The target was a STAS domain-containing protein from Nitrosomonadales. Its binding site was a largely helical surface, with hydrophobic side chains interspersed among polar and charged ones, and the binder was a helical miniprotein of 86 residues. All structures and binding effects described here were computed, and none was measured.

Target sequence: MTQIISEGQRWQVQGDMTMPQVNKLLAQSQALPMADRLEVDLSAVSDVDTATISVLFEWLRRAQDQKCELKFIHFPKNLTSLTTLYGVLDLIPHVAA

Starting binder sequence: EEEKEEIKELFLFIIDLIADFLLYFELEVKEWAKEGEEDEEEIEEIRERAKKVFKGFVEDFEKYMKENGADDEVYEEFNELVKLLD

Co-folded model of the target and the binder:
Amino acid sequence: MTQIISEGQRWQVQGDMTMPQVNKLLAQSQALPMADRLEVDLSAVSDVDTATISVLFEWLRRAQDQKCELKFIHFPKNLTSLTTLYGVLDLIPHVAA
Amino acid sequence: EEEKEEIKELFLFIIDLIADFLLYFELEVKEWAKEGEEDEEEIEEIRERAKKVFKGFVEDFEKYMKENGADDEVYEEFNELVKLLD
């Protein structure tokens, strides 16, 4: 089941971040506040596709608007490969798994 | 029949997301690329990479629509989105 578990200044994303889940995932995240800092933990993410990339940049855009320092932690290998293939990994603030 | 309406709403949501992504992604990539980089050719290269992601997203979405039975209205909105990618 795809969901976000929020604890303080940390979100843990669980499950697939692919196209069938993107509206629910974004709706859940919109209900959660972004403070002055946010760590988005991707260690429990299963499957990814191009919709995943759009979600990452949507969260980065929102963080910039709200002056939140966002970084992704435990960036999984499948997402690293996908963002590397598209040449945008360097645009995403992250810590490798 | 009613379950197909829920899937149709998902399709229309994704189309709007793709359109919003195009607009905001260009602005955000330019902002990030200004950090210590002043080479306009390099900024334009990053923009081309972002367009590649966007085209991949559109292609993945089209496949998803075909596999899940999008109706004519969804395809009409998708075709309008594709025109924005010119």
């Amino acid at each position: 089941m795809t969901q976000i578990i929020s604890e303080g200044q940390r979100w843990q994303v669980q499950g697939d971040m692919t196209m069938p889940q993107v509206n629910k995932l974004l709706a859940q995240s919109q209900a959660l506040p972004m403070a002055d800092r946010l760590e988005v933990d991707l260690s429990a993410v299963s499957d990814v596709d191009t919709a995943t990339i759009s979600v990452l940049f949507e969260w980065l855009r929102r963080a910039q608007d709200q002056k939140c320092e966002l970084k992704f932690i435990h960036f999984p290998k499948n997402l690293t490969s996908l963002t590397t293939l598209y040449g945008v990994l360097d645009l995403i603030p992250h810590v490798a798994a | 029949e009613e379950e197909k309406e829920e899937i149709k709403e998902l399709f229309l949501f994704i189309i709007d997301l793709i359109a919003d992504f195009l607009l905001y992604f260009e602005l955000e990539v330019k902002e990030w690329a200004k950090e210590g980089e002043e080479d306009e050719e390099e900024i334009e290269e990053i923009r081309e990479r972002a367009k590649k992601v966007f085209k991949g997203f559109v292609e993945d979405f089209e496949k998803y629509m075909k596999e899940n039975g999008a109706d004519d209205e969804v395809y009409e909105e998708f075709n309008e989105l594709v025109k924005l990618l010119d």

The binder's first helix lay along target residues Met19, Val22, Asn23, Leu26, Ser54, Phe57 and Arg61. Its second helix also met Met19 and Ser54, and reached Thr50, Tyr86 and their neighbours. Each variant was built on the current lead, initially the starting design, and compared with it. Mutations always refer to the binder.

The first variant was I46G+K52I, in the second helix, where Ile46 had no lasting target contact and Lys52 rested against target Tyr86. It ranked level with the starting design. Gly46 stayed clear of the target, Ile52 kept the tyrosine contact, and binder Val53 lost touch with target Val88. Glycine tends to weaken helices, so it could have masked a gain from isoleucine, but the two were not separated.

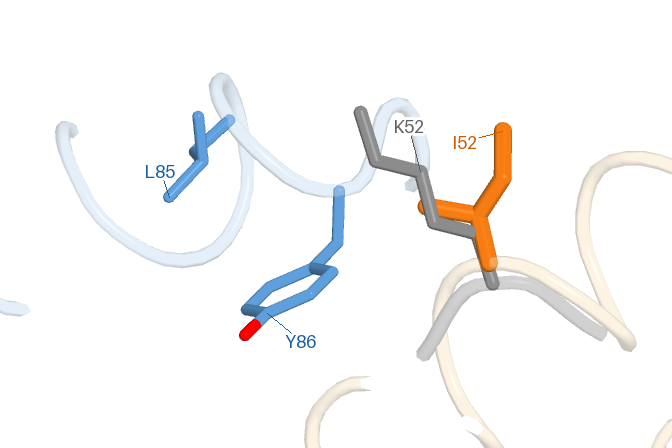
K52I beside target Leu85 and Tyr86, with the old side chain in gray, the new one in orange and target residues in blue. Only one of the repeated predictions is pictured each time, with dashes for its possible hydrogen bonds; the description keeps to bonds found in a majority of the models.

K52R exchanged the same lysine, lying against target Tyr86, for another long cationic residue. The ranking was essentially unchanged. Arg52 kept the contact and added a hydrogen bond to the tyrosine's backbone, which may have been worth little because water can satisfy the same groups.

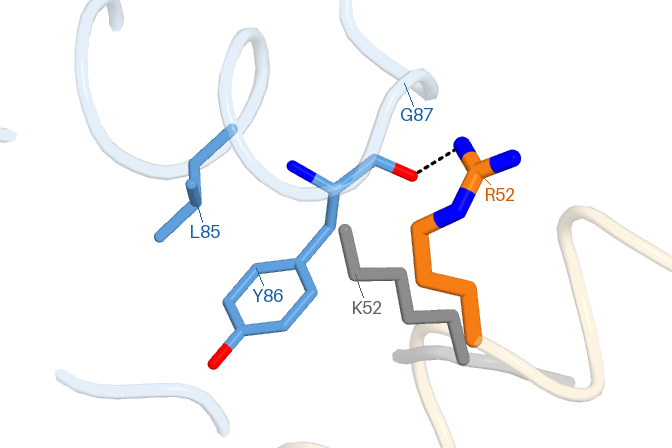
K52R with target Leu85, Tyr86 and Gly87.

K52F put an aromatic ring in place of the lysine next to target Tyr86. The mutation was predicted to stabilize the complex, and this variant became the current lead. Phe52 had the same partner as its predecessor, so the gain probably lay in the quality of the packing: a flat, rigid ring can cover a tyrosine more effectively than lysine, arginine or isoleucine.

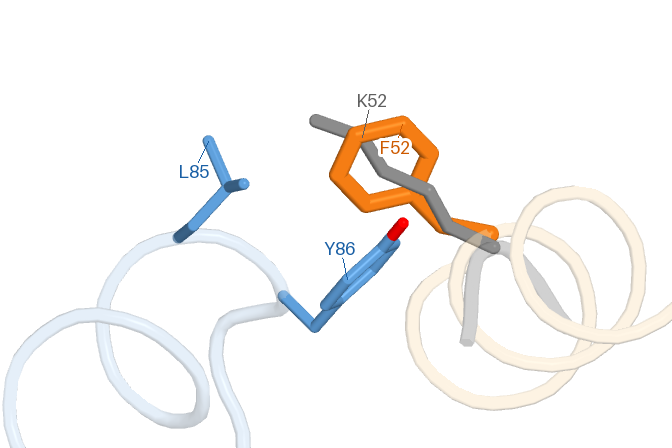
K52F with target Leu85 and Tyr86.

D60G removed a second-helix side chain that both touched and hydrogen-bonded to target Thr50. The variant ranked far lower. No reliable bound arrangement emerged, so its contacts could not be read. Losing a polar anchor while making the helix more flexible was a plausible cause.

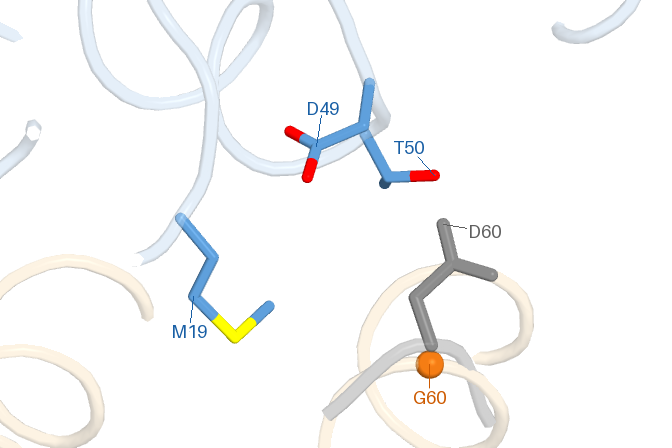
D60G with target Met19, Asp49 and Thr50.

L17M+F57L altered both helices. Binder Leu17 had touched target Val22, Leu26 and Ser54, while binder Phe57 had covered Met19, Thr50, Ala51 and Ser54. The modelled interface improved, and the pair was carried forward. Met17 contacted Val22, Ala51 and Ser54, the smaller Leu57 kept only Thr50 and Ser54, and a hydrogen bond from binder Glu28 to target Gln64 disappeared. Removing the ring may have let the flexible methionine settle against Ala51, although neither mutation could be credited alone.

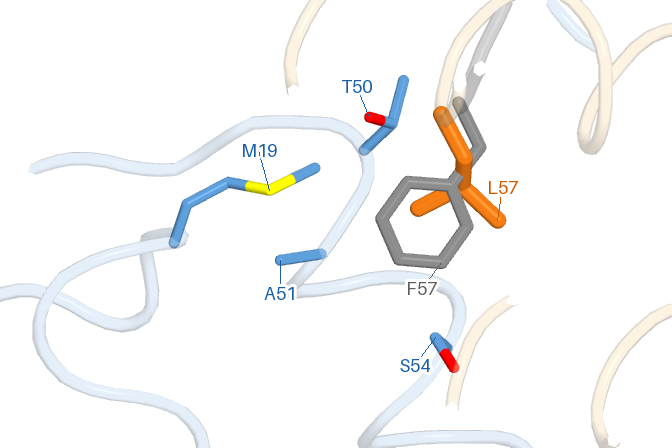
F57L with target Met19, Thr50, Ala51 and Ser54.

V53I added a methylene to a second-helix residue that sat against target Ile53, Tyr86 and Val88. It was predicted to bind worse. The new isoleucine gained Thr50 but gave up Val88, and binder Met17 lost target Ala51. The extra bulk seemed to disturb a close fit nearby.

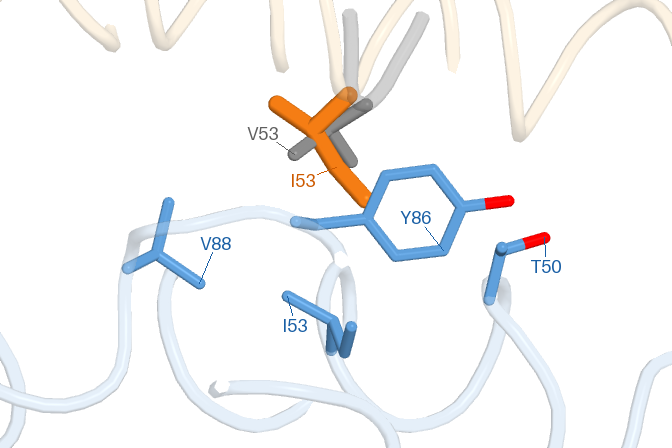
V53I with target Thr50, Ile53, Tyr86 and Val88.

Y24H changed the first-helix tyrosine that leaned on target Arg61. This variant ranked worse than the current lead. His24 still touched the arginine and now hydrogen-bonded to it, while binder Met17 again lost Ala51. Tyrosine's larger, electron-rich ring was probably a better partner for the positively charged guanidinium group, an advantage the hydrogen bond did not replace.

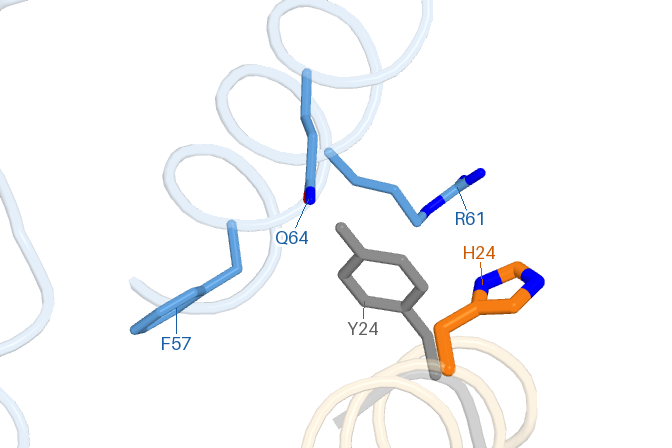
Y24H with target Phe57, Arg61 and Gln64.

E1S replaced the binder's N-terminal glutamate, which had no persistent contact with the target. The variant ranked higher and became the current lead. Ser1 made no such contact either, so the interface offered no explanation. Serine often caps the start of a helix and might have helped the binder's own fold.

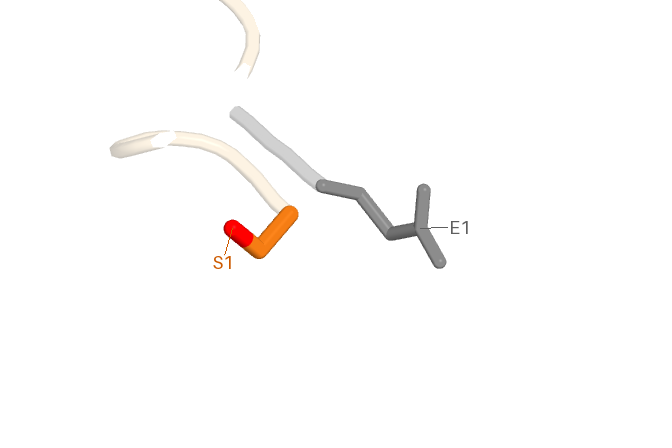
E1S, with no target residue near enough to draw.

V53I was then tried on this lead, in which binder Val53 touched only target Tyr86. Once more, the modelled interface deteriorated. The isoleucine added contacts with target Thr50 and Ile53, but binder Asp60 lost Met19. The same result on two backgrounds suggested that the smaller valine fitted here, even though isoleucine reached more of the target.

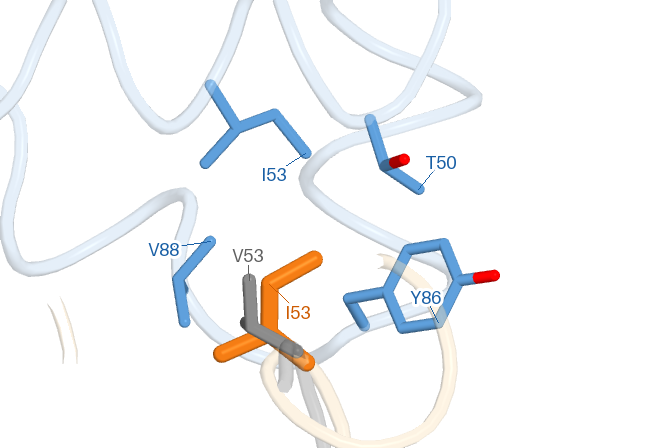
V53I on the Ser1 background, with target Thr50, Ile53, Tyr86 and Val88.

I14L+L27R changed two first-helix residues: Ile14, which nestled against target Met19 and Val22, and Leu27, which had no regular target partner. The pair was predicted to destabilize the complex severely. Leu14 kept both partners, reached Ala51 and Ser54, and formed a backbone hydrogen bond to Ser54, while Arg27 stayed off the target. Binder Arg49 gained Gly87, but Leu10 lost Pro20 and Asn23, and Phe13 lost Val22. This pattern suggested that the first helix had slipped, without showing which mutation was responsible.

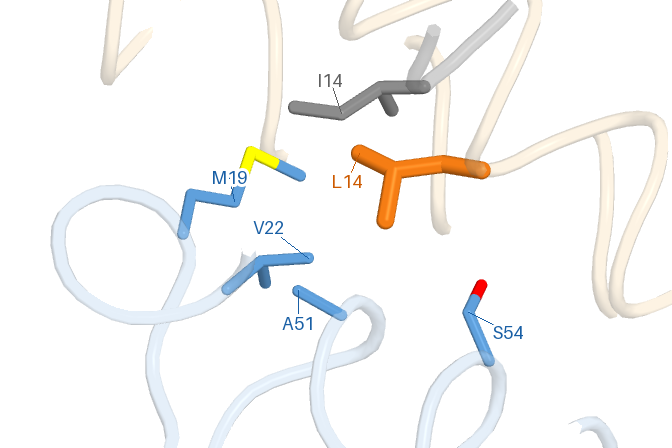
I14L from I14L+L27R, with the old binder laid onto the new pose beside target Met19, Val22, Ala51 and Ser54.

R49Y replaced the second-helix arginine that formed a salt bridge with target Asp90. The variant ranked far worse, and its position on the target could not be modelled with confidence. A neutral tyrosine cannot supply the complementary charge, so the binder had probably lost an anchor at this edge of the site.

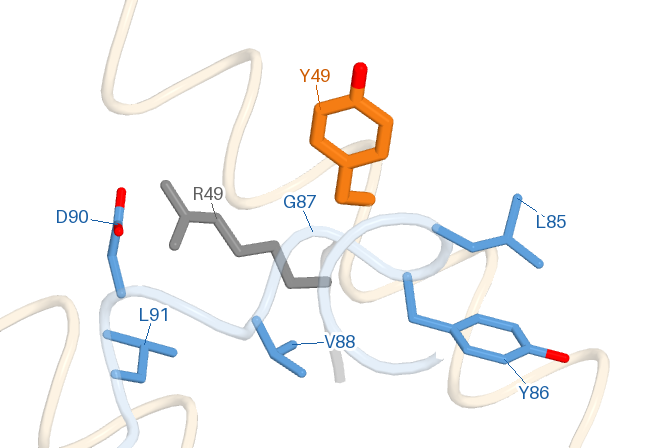
R49Y with target Tyr86, Gly87, Asp90 and Leu91.

A50V enlarged the neighbouring alanine, which made no consistent target contact. It ranked lower. Val50 reached target Phe57, and binder Ile46 and Leu57 picked up Leu91 and Ala51, respectively. However, binder Ile14 lost Val22, and Met17 lost Ala51 and Ser54. The branched side chain may have acted as a wedge, gaining local contact while lifting the first helix.

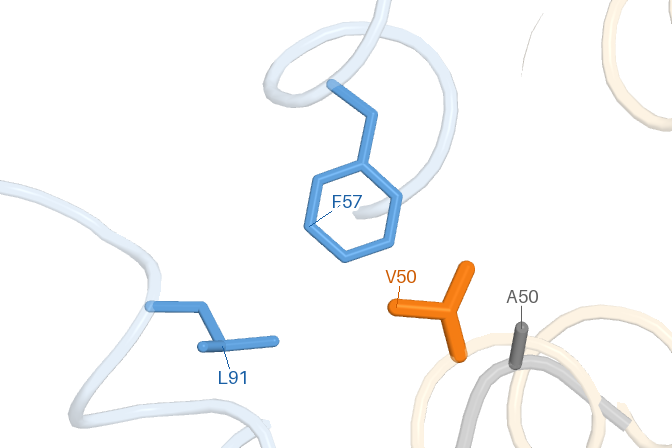
A50V with target Phe57 and Leu91.

I14L+V53I combined mutations at Ile14, which lay on target Met19 and Val22, and Val53, which lay on Tyr86. Predicted binding was much worse. Leu14 added Ala51 and a backbone hydrogen bond to Ser54, and the new isoleucine added target Ile53. Binder Met17 gained Glu58 and Arg49 gained Gly87, while Leu10 and Phe13 lost the same partners as in I14L+L27R. The drop exceeded that of V53I alone, suggesting that the two mutations together displaced the first helix.

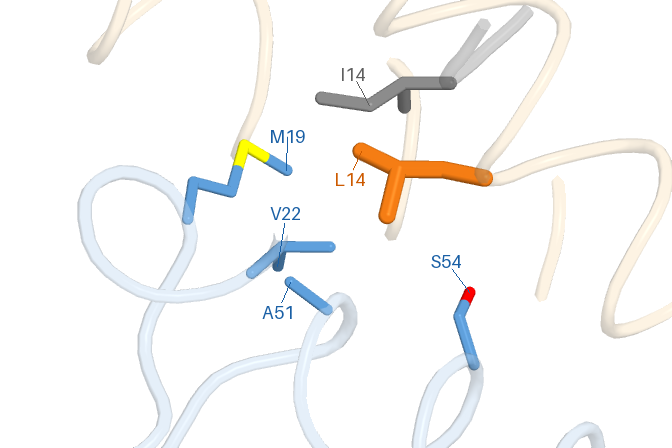
I14L from I14L+V53I, with the old binder laid onto the new pose beside target Met19, Val22, Ala51 and Ser54.

I18V+Y24D shortened first-helix Ile18, which had no sustained target contact, and put an acid in place of the tyrosine against target Arg61. The modelled interface deteriorated sharply. Val18 now touched target Ser54 and Phe57, and Asp24 touched Arg61 without forming a salt bridge. Binder Asp60 traded Met19 for Asp49, Leu10 lost Pro20, and Met17 lost Ala51. The binder had apparently shifted, and either mutation could have contributed.

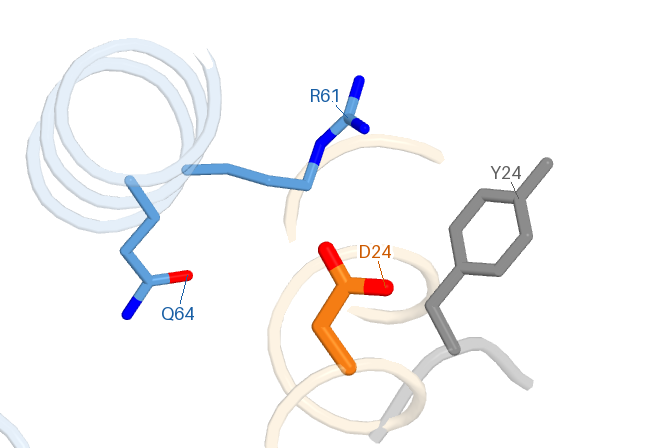
Y24D, with the old binder laid onto the new pose beside target Arg61 and Gln64.

I18V alone trimmed that same non-contacting isoleucine and left Tyr24 in place. It also ranked far lower. Val18 stayed away from the target, yet binder Leu10, Phe13 and Met17 lost Pro20, Val22 and Ala51, respectively. Ile18 probably supported the binder's internal packing and so positioned the first helix. Since this mutation sufficed for a large drop, the previous result could not be blamed on Asp24.

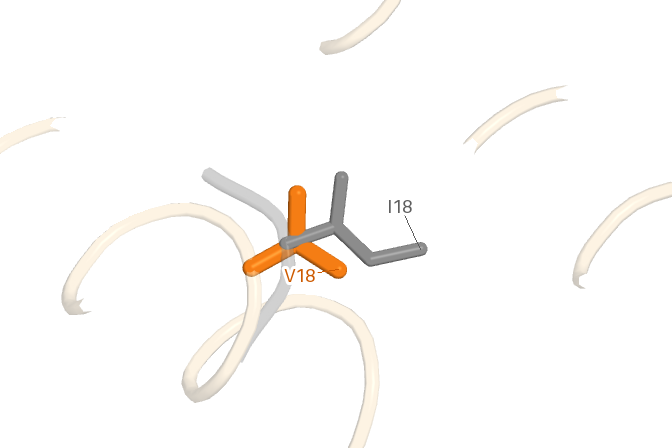
I18V, with no target residue near enough to draw.

I14L alone changed only the branching of the side chain facing target Met19 and Val22. It ranked about the same as the current lead and was not kept. Leu14 retained Met19 and let go of Val22. The large penalties in the two earlier pairs containing I14L therefore seemed to depend on the accompanying mutation, either by itself or in combination.

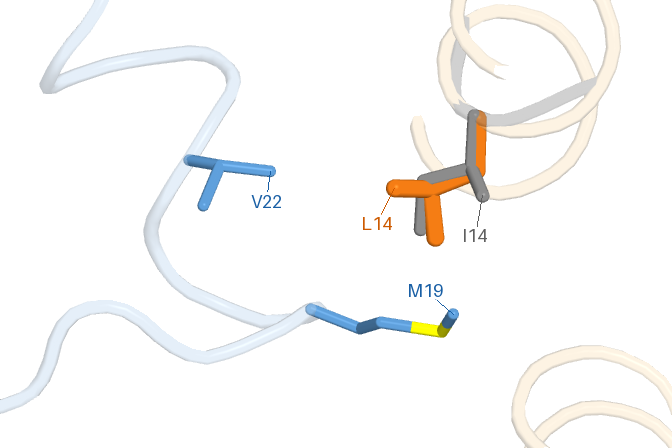
I14L with target Met19 and Val22.

E3P introduced proline near the start of the first helix, where Glu3 did not engage the target. Predicted binding was essentially unaffected. Pro3 also stayed out of the interface, and was probably tolerated because residues in a helix's first turn need not donate a backbone hydrogen bond.

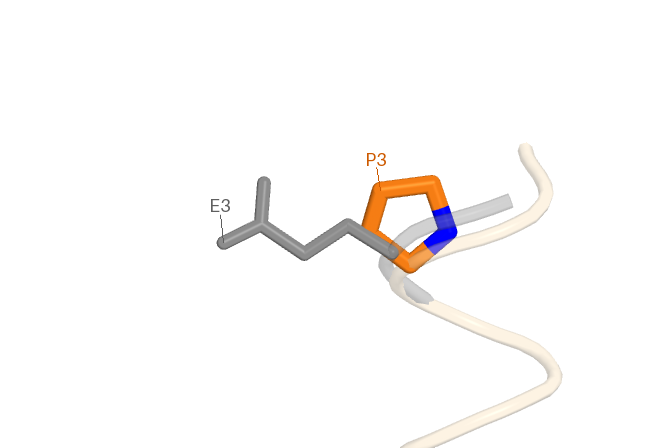
E3P, with no target residue near enough to draw.

M17L+L57M swapped binder Met17, on target Val22, Ala51 and Ser54, with binder Leu57, on Thr50 and Ser54. The variant ranked on a par with the current lead and was not adopted. Leu17 touched Val22, Leu26, Ser54 and Glu58, while Met57 added target Ile53 to the existing partners. Binder Arg49 gained Gly87, Asp60 lost Met19, and Asp20 came close to the like-charged target Glu58. Gains and losses may have cancelled, with either arrangement of these similarly sized side chains filling the space.

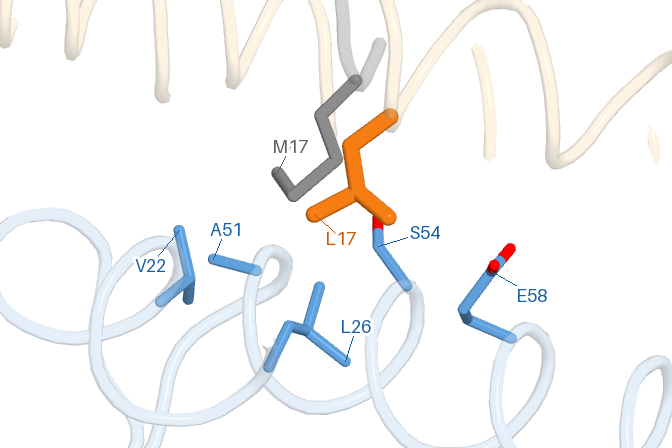
M17L with target Val22, Leu26, Ala51, Ser54 and Glu58.

The best design overall carried E1S+L17M+K52F+F57L. It ranked far higher than the starting design, and its interface was predicted with confidence.

Final binder sequence: SEEKEEIKELFLFIIDMIADFLLYFELEVKEWAKEGEEDEEEIEEIRERAKFVFKGLVEDFEKYMKENGADDEVYEEFNELVKLLD

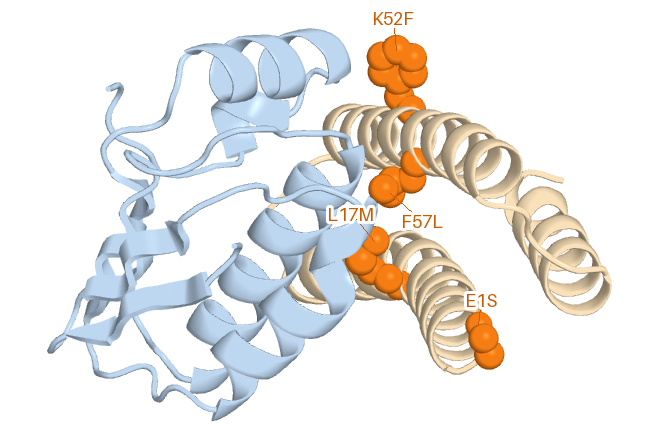
The final complex, with the target in pale blue, the binder in pale orange and side chains that differ from the start as orange spheres.

The predictions favored a close-fitting hydrophobic interface held by polar anchors. On the binder's first helix, Leu10, Phe13, Ile14 and Met17 covered the target patch around Met19, Pro20, Val22, Asn23 and Leu26, with Phe61 and Tyr64 joining from the second helix. Phe21 lay on target Ser54 and Phe57, and Phe25 on Leu91. Binder positions 17 and 57 did best with methionine and leucine, in either order. Large aromatic rings were preferred at position 52, against target Tyr86, and at position 24, against Arg61. The anchors to preserve were Asp60, hydrogen-bonded to target Thr50, and Arg49, paired with Asp90.

The predictions argued against replacing those anchors, adding bulk at Ala50 or Val53, or shortening Ile18, even though it lay outside the interface. Extra contacts or hydrogen bonds were not enough in themselves, and variants that gained them while loosening the first helix's hold generally ranked worse.